The target is an AbiEi antitoxin, a transcriptional regulator of a type IV toxin-antitoxin system from an Elusimicrobiota bacterium.

Target sequence: MDLKPREILSRLARLPYFVIGGLNVFGFKTAYLRVFLSRLEERGGILRLKRGFYVSRAYCDSIKARGKWTQYLEFIAARLYSPAYLSLDYVLYKHNLLTEVPVNFTLVTANKTAVYRNALGLFSYHKVKGPLFCGYKTAEEGGFPVYRASKAKALFDFLYLRRNLLAGEDAFKALRLNLEHLNRADLAEFRKYAVVSKTAKMTAAAVWIKNARRH

Starting binder: MTKKQKKILKKIKKVLRKHGQNPDSPAFKGENGFEKLFSKMTDKQLEKLLYLMKQGKIDLGFVDDD

Modelled complex:
């Protein structure tokens, strides 16, 4: 027994998250670490966010105490299901384009659409086609790499994923978006994505946004 | 560590950097970090670890959270 479970666990507890899919690689007997992790989960020492993806409760308590909880959750959102960036309702609310507080972390992904509900919250991932997986930046916030759409890209993603519900300009206006927070650079950026999408509805949406901003 | 262990550990560090993680973080490099734990592993165990890390089946989240 070359490595003690306490040595592994003390190291895991300091990580912001960990994914473990091959426990025998650490020199433990095949089932031992899995049983130990299962018991820690039962006792609340670790939280399973999805199969094989864990966070330490002690780490979570520490990061909350340091005032970095929001930055940590945004970081976790992109790690829980990759590749993904924050967008949609979550980012629109941050920019005051929506007034309703989002109930979940909303992300865009190049992979299949997925939803995870766990101890940290509700995380939804919405697929877009490859050319539209763009328009986000990586920023370091509170020591965490966070992947977030620009204001314009978050609006684009939001309307794109709703495009079947946008029968016309009246349906767009019914969304009650606060478009006063968009500038000319944002609209130019939106139009760029509309061109990439090759979608007539998104070209029309760019016109509806422009019309609404004038008034 | 053996010459082969050092070579595999360098590859592990390269994978970490490629994935936006920091092999110089205290969780990896520090006194009680994972680098010291990995140095006790055999060449075969380290190669399997590297493979699983490349596949995303092991990810130990080495970021600076200072």
């Amino acid at each position: 027994m070359d490595l003690k479970p306490r040595e592994i666990l003390s190291r895991l507890a300091r990580l912001p998250y960990f994914v473990i899919g091959g426990l025998n690689v650490f020199g433990f007997k095949t089932a031992y670490l899995r049983v130990f992790l299962s018991r820690l989960e039962e006792r609340g020492g670790i939280l399973r966010l999805k199969r094989g993806f864990y966070v330490s409760r002690a780490y979570c308590d520490s990061i909350k105490a340091r005032g970095k909880w929001t930055q940590y959750l945004e970081f976790i959102a992109a790690r829980l299901y990759s590749p993904a960036y924050l967008s949609l309702d979550y980012v629109l609310y941050k920019h005051n384009l929506l007034t309703e507080v989002p109930v979940n972390f909303t992300l865009v992904t190049a992979n299949k659409t997925a939803v995870y509900r766990n101890a940290l919250g509700l995380f939804s991932y919405h697929k877009v086609k490859g050319p539209l997986f763009c328009g986000y930046k990586t920023a370091e916030e509170g020591g965490f790499p966070v992947y977030r759409a620009s204001k314009a890209k978050a609006l684009f993603d939001f309307l794109y994923l709703r495009r079947n519900l946008l029968a016309g300009e009246d349906a767009f206006k019914a969304l009650r978006l606060n478009l006063e927070h968009l500038n000319r650079a944002d609209l130019a950026e939106f139009r760029k994505y509309a061109v990439v999408s090759k979608t007539a509805k998104m070209t029309a949406a760019a016109v509806w946004i422009k019309n609404a901003r004038r008034h | 560590m053996t010459k082969k262990q050092k070579k595999i550990l360098k590859k592990i560090k390269k994978v970490l950097r490629k994935h936006g993680q920091n092999p110089d973080s205290p969780a990896f490099k520090g006194e009680n970090g994972f680098e010291k734990l990995f140095s006790k592993m055999t060449d075969k165990q380290l190669e399997k670890l590297l493979y699983l890390m490349k596949q995303g089946k092991i990810d130990l989240g080495f970021v600076d959270d200072d």

All structures and binding outcomes here are model predictions, and experiments might show something different.

What happens to the starting binder, the first parent, with serine in place of its Gly20 and valine in place of its Asp59?

Result: The variant ranks far lower, with no reliable binding arrangement predicted. Both positions lie in loops. Gly20 has no steady contact, but Asp59 hydrogen-bonds to the target's Tyr17 and pairs backbones with its Val19. Valine's side chain cannot hydrogen-bond, a plausible cost, though serine may also restrict the glycine's loop.

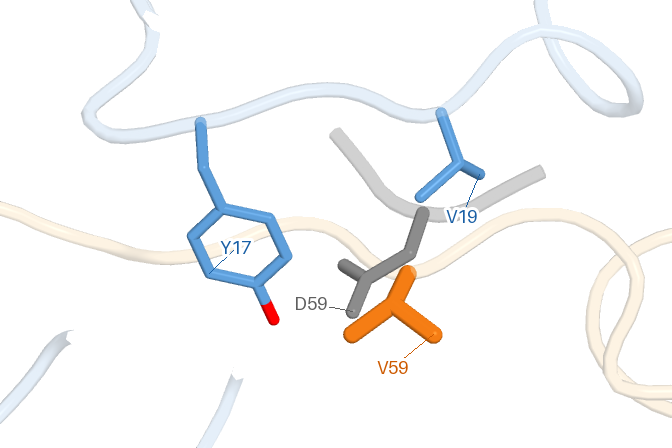
Valine in place of Asp59 near the target's Tyr17 and Val19, with the old side chain gray, the new one orange and target residues blue. Only one of the repeated predictions is pictured each time, with dashes for its possible hydrogen bonds; the discussion ignores those that don't recur across predictions.

How does the binder fare with glutamate in place of Gln45 and leucine in place of Asp64?

Result: It ranks much lower and cannot be placed with confidence. Gln45, in the third helix, only grazes the target's Val25 and Gly27, as the loop residue Asp64 does its Gly143 and Phe144. Such faint contacts do not explain the drop.

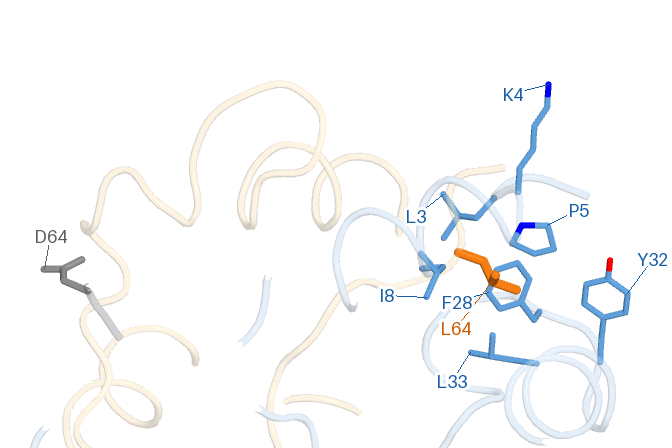
Leucine in place of Asp64, overlaid on the parent's pose, with target residues including Leu3, Ile8 and Phe28.

What about leucine in place of Phe38, in the second helix, and phenylalanine in place of Leu60, in a loop?

Result: This variant ranks lower. Position 38 loses its light touch on the target's Phe26. Phe60 keeps contact with the target's Leu15 and adds Leu12, while the binder's Gly61 gains a backbone hydrogen bond to the target's Tyr17. These gains may be outweighed by losing the ring at 38, which could support the binder's fold.

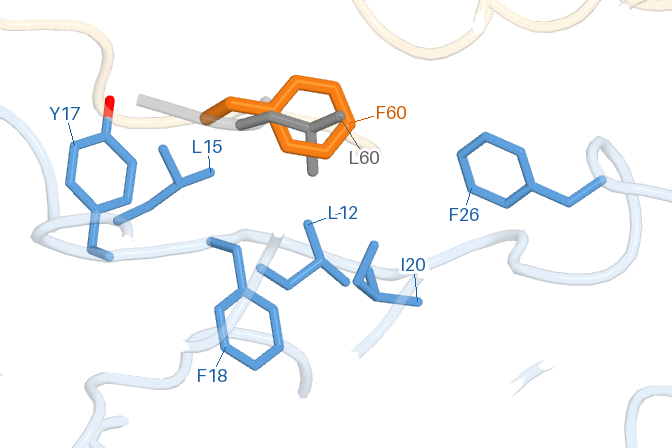
Phenylalanine in place of Leu60, with target residues including Leu12, Leu15 and Tyr17.

What follows from leucine in place of Phe34 and aspartate in place of Ile58?

Result: The design ranks far lower, its pose uncertain. Phe34, in the second helix, rests against the target's Arg11, Leu12 and Leu15, and the loop residue Ile58 covers the target's Val25. Shrinking the first and charging the second could each weaken hydrophobic packing.

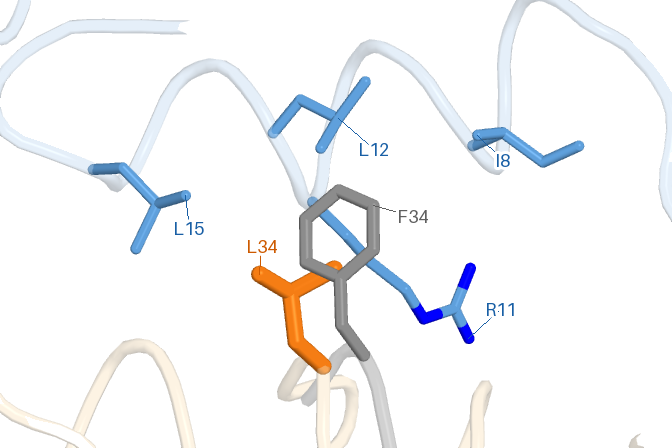
Leucine in place of Phe34, with the target's Ile8, Arg11, Leu12 and Leu15.

Suppose the binder has valine in place of Leu37, phenylalanine in place of Asp59 and alanine in place of Val63?

Result: It ranks much lower, and no dependable complex emerges. Leu37, in the second helix, meets the target's Leu3, Ile8 and Arg11, while the loop residue Val63 meets its Phe75 and Phe144. Smaller side chains may fall short of these partners, and Phe59 cannot supply a side-chain hydrogen bond.

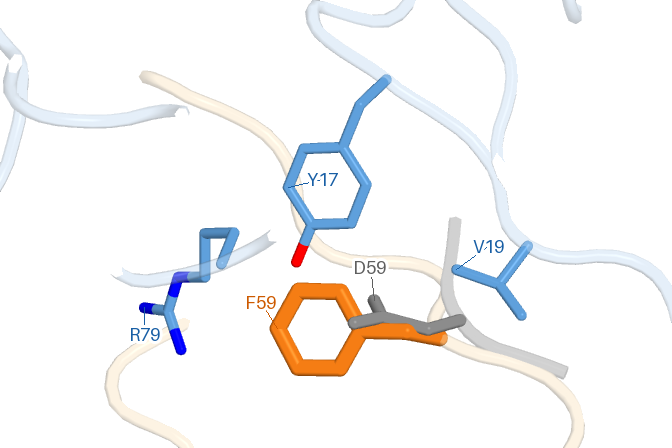
Phenylalanine in place of Asp59, overlaid on the parent's pose, with the target's Tyr17, Val19 and Arg79.

What do glutamate in place of Phe38, arginine in place of Lys40 and threonine in place of Asp65 do?

Result: Together they rank far lower, without a trustworthy pose. In the parent, the helical Lys40 leans on the target's Leu3, and Asp65, in the tail, bonds to the target's Tyr59, Arg66 and Lys68. Threonine cannot keep the salt bridge to Arg66, but a charge where the hydrophobic Phe38 stood could also be responsible.

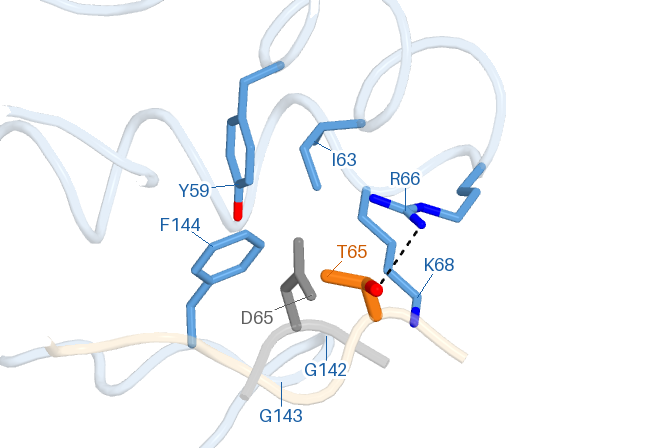
Threonine in place of Asp65, with target residues including Tyr59, Arg66 and Lys68.

How about glutamate in place of Gly33 and proline in place of Leu49?

Result: The variant ranks far lower and its placement is unresolved. Gly33, in a loop, hydrogen-bonds through its backbone to the target's Arg11, perhaps from a conformation that favors glycine. Leu49 meets the target's Val25 from the third helix, which proline would probably disrupt.

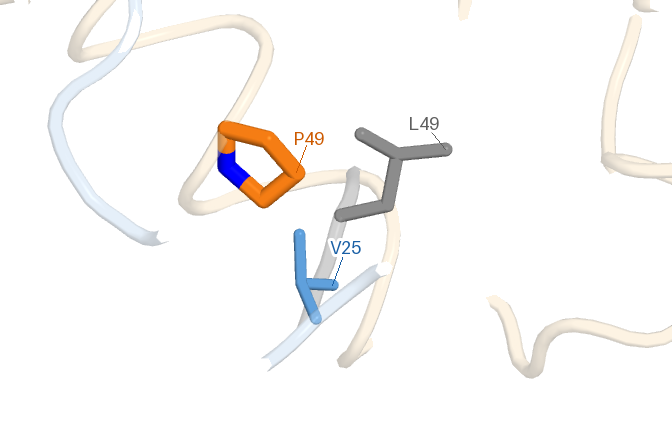
Proline in place of Leu49, overlaid on the parent's pose, beside the target's Val25.

What if glutamate in place of Gly33 comes with valine in place of Lys40 and asparagine in place of Ile58?

Result: This also ranks far lower, with no convincing pose. Suspicion of Glu33 grows, but valine may not reach the target's Leu3, and polar asparagine is a poor partner for its Val25.

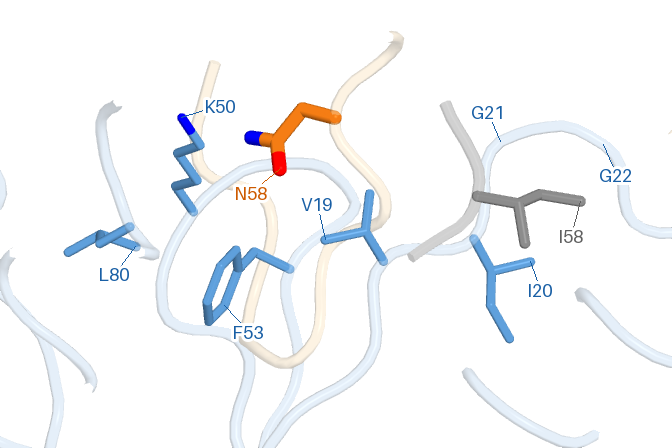
Asparagine in place of Ile58, overlaid on the parent's pose, with target residues including Val19, Ile20 and Gly21.

What comes of phenylalanine in place of Leu52, in the third helix, and tyrosine in place of Asp64?

Result: The variant ranks about level with the parent, which is retained. Phe52 lies against the target's Val25 as leucine does, and Tyr64 still only skims its Gly143 and Phe144. The binder's Asp65 loses its backbone bonds to the target's Arg66 and Lys68 and its contact with Phe144, suggesting these are dispensable.

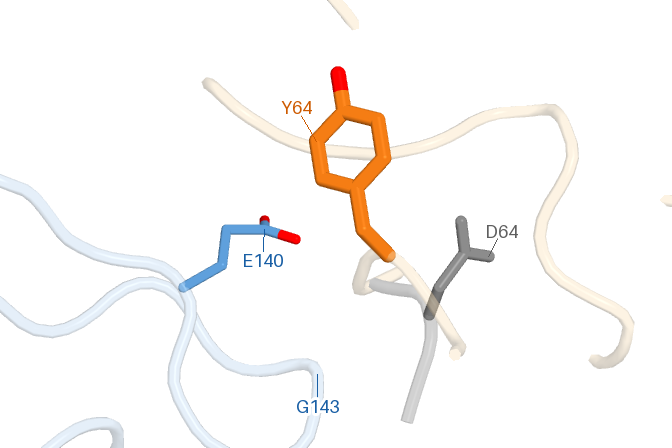
Tyrosine in place of Asp64, with the target's Glu140 and Gly143.

How does the design respond to leucine in place of Ile58 and asparagine in place of Asp59?

Result: It ranks lower. Both new residues keep the old contacts, and the binder's Phe34 adds the target's Phe26. However, the binder's Gln21 loses its hydrogen bond to the target's Tyr17, and its Lys48 and Leu49 slip off the target's Val25. A changed shape at 58 or the missing charge at 59 may shift the fit.

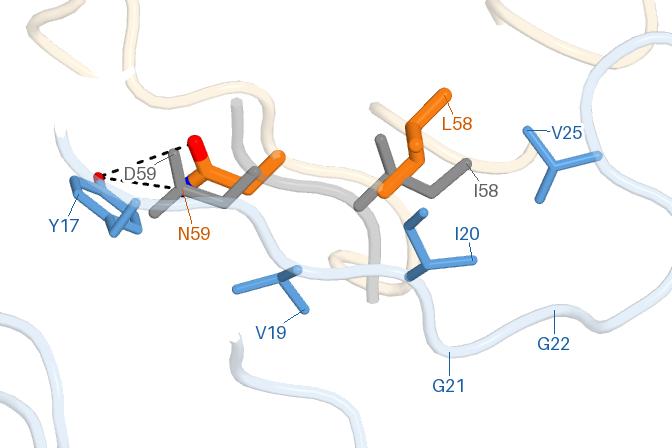
Asparagine in place of Asp59 and leucine in place of Ile58, with target residues including Tyr17, Val19 and Val25.

What happens with tyrosine in place of Phe34 and threonine in place of Asp64?

Result: The design ranks much lower, and its binding mode is unclear. Tyrosine would bring a hydroxyl toward the target's Leu12 and Leu15, where it may lack a bonding partner. That seems likelier to matter than the peripheral position 64, though the two are not separated.

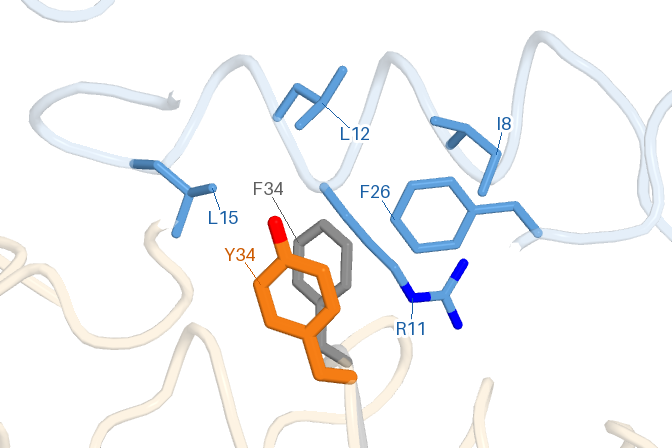
Tyrosine in place of Phe34, overlaid on the parent's pose, with target residues including Arg11, Leu12 and Leu15.

And with leucine in place of Phe34, isoleucine in place of Lys48 and valine in place of Ile58?

Result: The variant ranks far lower, lacking a credible pose. Lys48, in the third helix, hydrogen-bonds to the target's Asn24, which isoleucine's side chain cannot do. The other replacements stay hydrophobic but are smaller, so size may matter as well as greasiness.

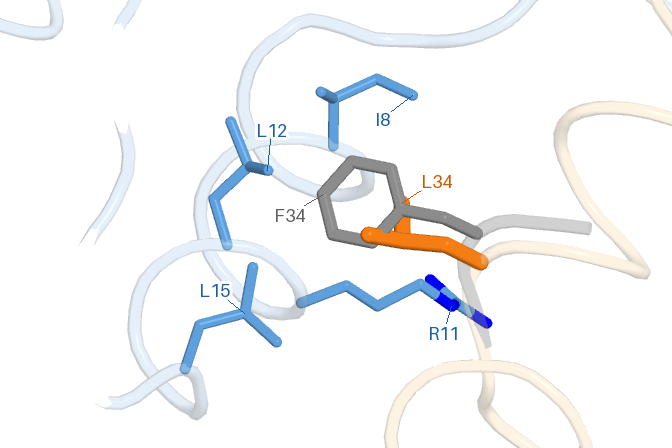
Leucine in place of Phe34, beside the target's Ile8, Arg11, Leu12 and Leu15.

What about asparagine in place of His19, serine in place of Gly56 and glutamine in place of Asp65?

Result: This variant ranks higher and becomes the parent, carrying all three forward. Position 19, in the first helix, loses a faint contact with the target's Arg79, and Ser56, in a loop, still brushes its Val19. Gln65 holds the target's Tyr59 but releases Arg66, Lys68 and Phe144, while the binder's Leu52 gains the target's Gly22. The contacts do not clearly explain the rise, but the salt bridge to Arg66 appears unnecessary.

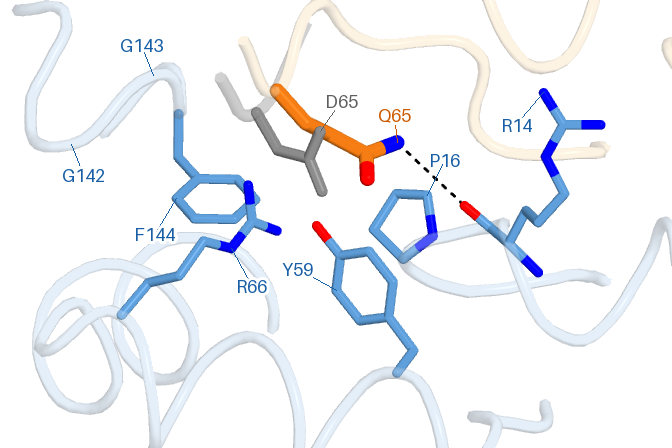
Glutamine in place of Asp65, with target residues including Tyr59, Arg66 and Phe144.

How does this parent take arginine in place of Lys48, proline in place of Phe62 and serine in place of Asp64?

Result: The variant ranks far lower and settles into no reliable position. Proline removes a ring that lies on the target's Leu15 and constrains the binder's loop. It is the likeliest cause, although bulkier arginine might also fit poorly by the target's Asn24 and Val25.

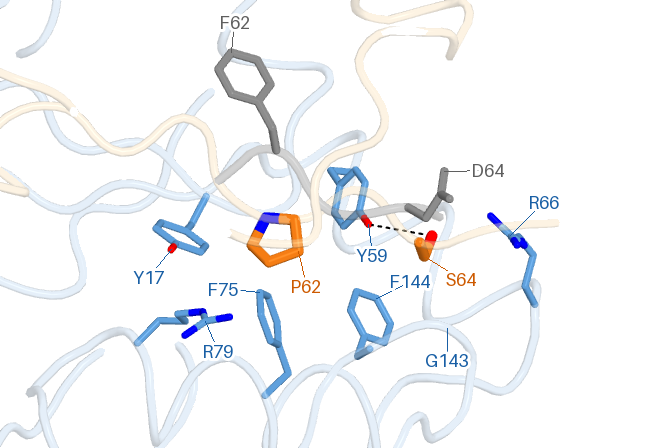
Proline in place of Phe62 and serine in place of Asp64, with target residues including Tyr17, Phe75 and Phe144.

What follows from isoleucine in place of Ala27, glutamate in place of Leu49 and arginine in place of Gln65?

Result: It ranks much lower, with the complex left in doubt. Ala27, in a loop, just reaches the target's Arg14 and Leu15, where isoleucine might crowd. Glu49 would put a charge against the target's Val25, and Arg65 might repel its Arg66.

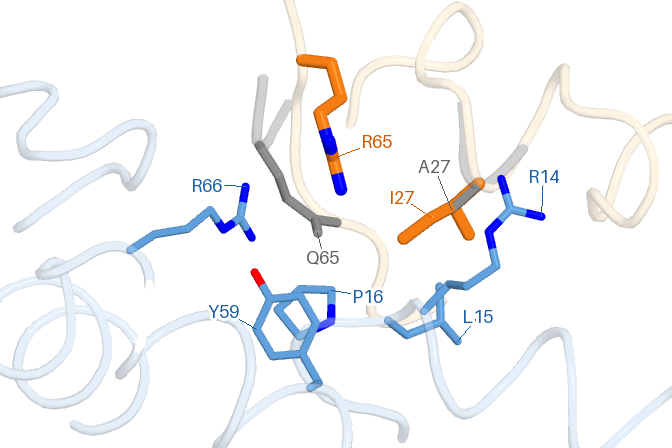
Arginine in place of Gln65 and isoleucine in place of Ala27, overlaid on the parent's pose, with target residues including Arg14, Leu15 and Arg66.

Suppose there is tryptophan in place of Gly33 and glutamine in place of Leu52?

Result: The design ranks far lower, and no pose is well supported. Tryptophan adds great bulk where the binder's backbone meets the target's Arg11, and glutamine brings a polar group to its Gly22 and Val25. Either could be costly.

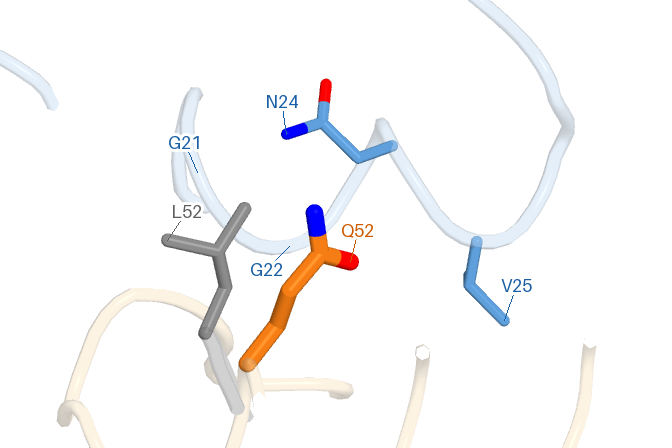
Glutamine in place of Leu52, with the target's Gly21, Gly22, Asn24 and Val25.

What do phenylalanine in place of Leu52 and isoleucine in place of Val63 bring?

Result: The variant ranks higher, and both are kept. Ile63 retains this parent's contacts with the target's Pro16 and Phe75 and extends to Phe144. Phe52 now only grazes the target's Val25, and the binder's Leu37 loses the target's Ile8. Fuller packing against the aromatic rings is the likelier source of the gain, though no variant isolates it.

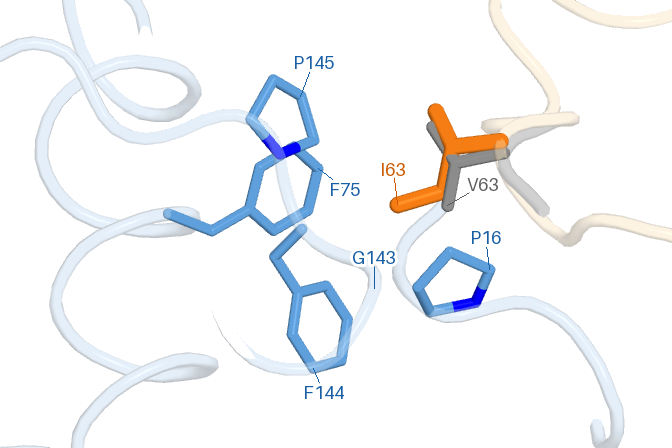
Isoleucine in place of Val63, with target residues including Pro16, Phe75 and Phe144.

This last variant is the best overall. It carries Asn19, Phe52, Ser56, Ile63 and Gln65, ranks higher than the start and has a confidently predicted interface.

Final binder: MTKKQKKILKKIKKVLRKNGQNPDSPAFKGENGFEKLFSKMTDKQLEKLLYFMKQSKIDLGFIDQD

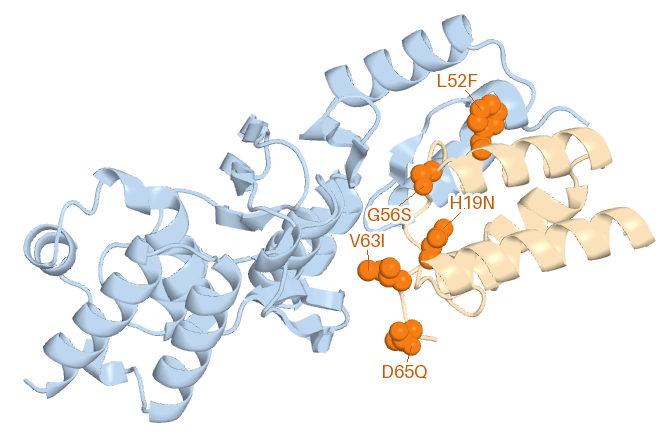
The final complex, with the target pale blue, the binder pale orange and side chains that differ from the start as orange spheres.

Because replacements always come in groups, what the predictions favor at each position is an inference. They favor hydrophobic cover for the target's Leu3, Leu12, Leu15 and Phe26, supplied by the binder's Phe34, Leu37, Met41, Leu60 and Phe62. The target's Val25 suits the nonpolar Leu49 and Ile58 and the aliphatic stem of Lys48, while its Pro16, Phe75 and Phe144 suit isoleucine at binder position 63.

Polar contacts complete the fit. The binder's Asn32 and Gly33 make backbone hydrogen bonds to the target's Arg11, and its Lys57 and Asp59 pair backbones with the target's Gly21 and Val19. The binder's Gln21 and Asp59 hydrogen-bond to the target's Tyr17, and Asp59 also forms a salt bridge with the target's Arg79 in the final model.

The predictions argue against replacing the binder's Gly33, Phe34, Phe38, Ile58 or Asp59, putting proline at 49 or 62, or facing the target's Val25 with polar replacements. Binder position 65 appears not to need a negative charge.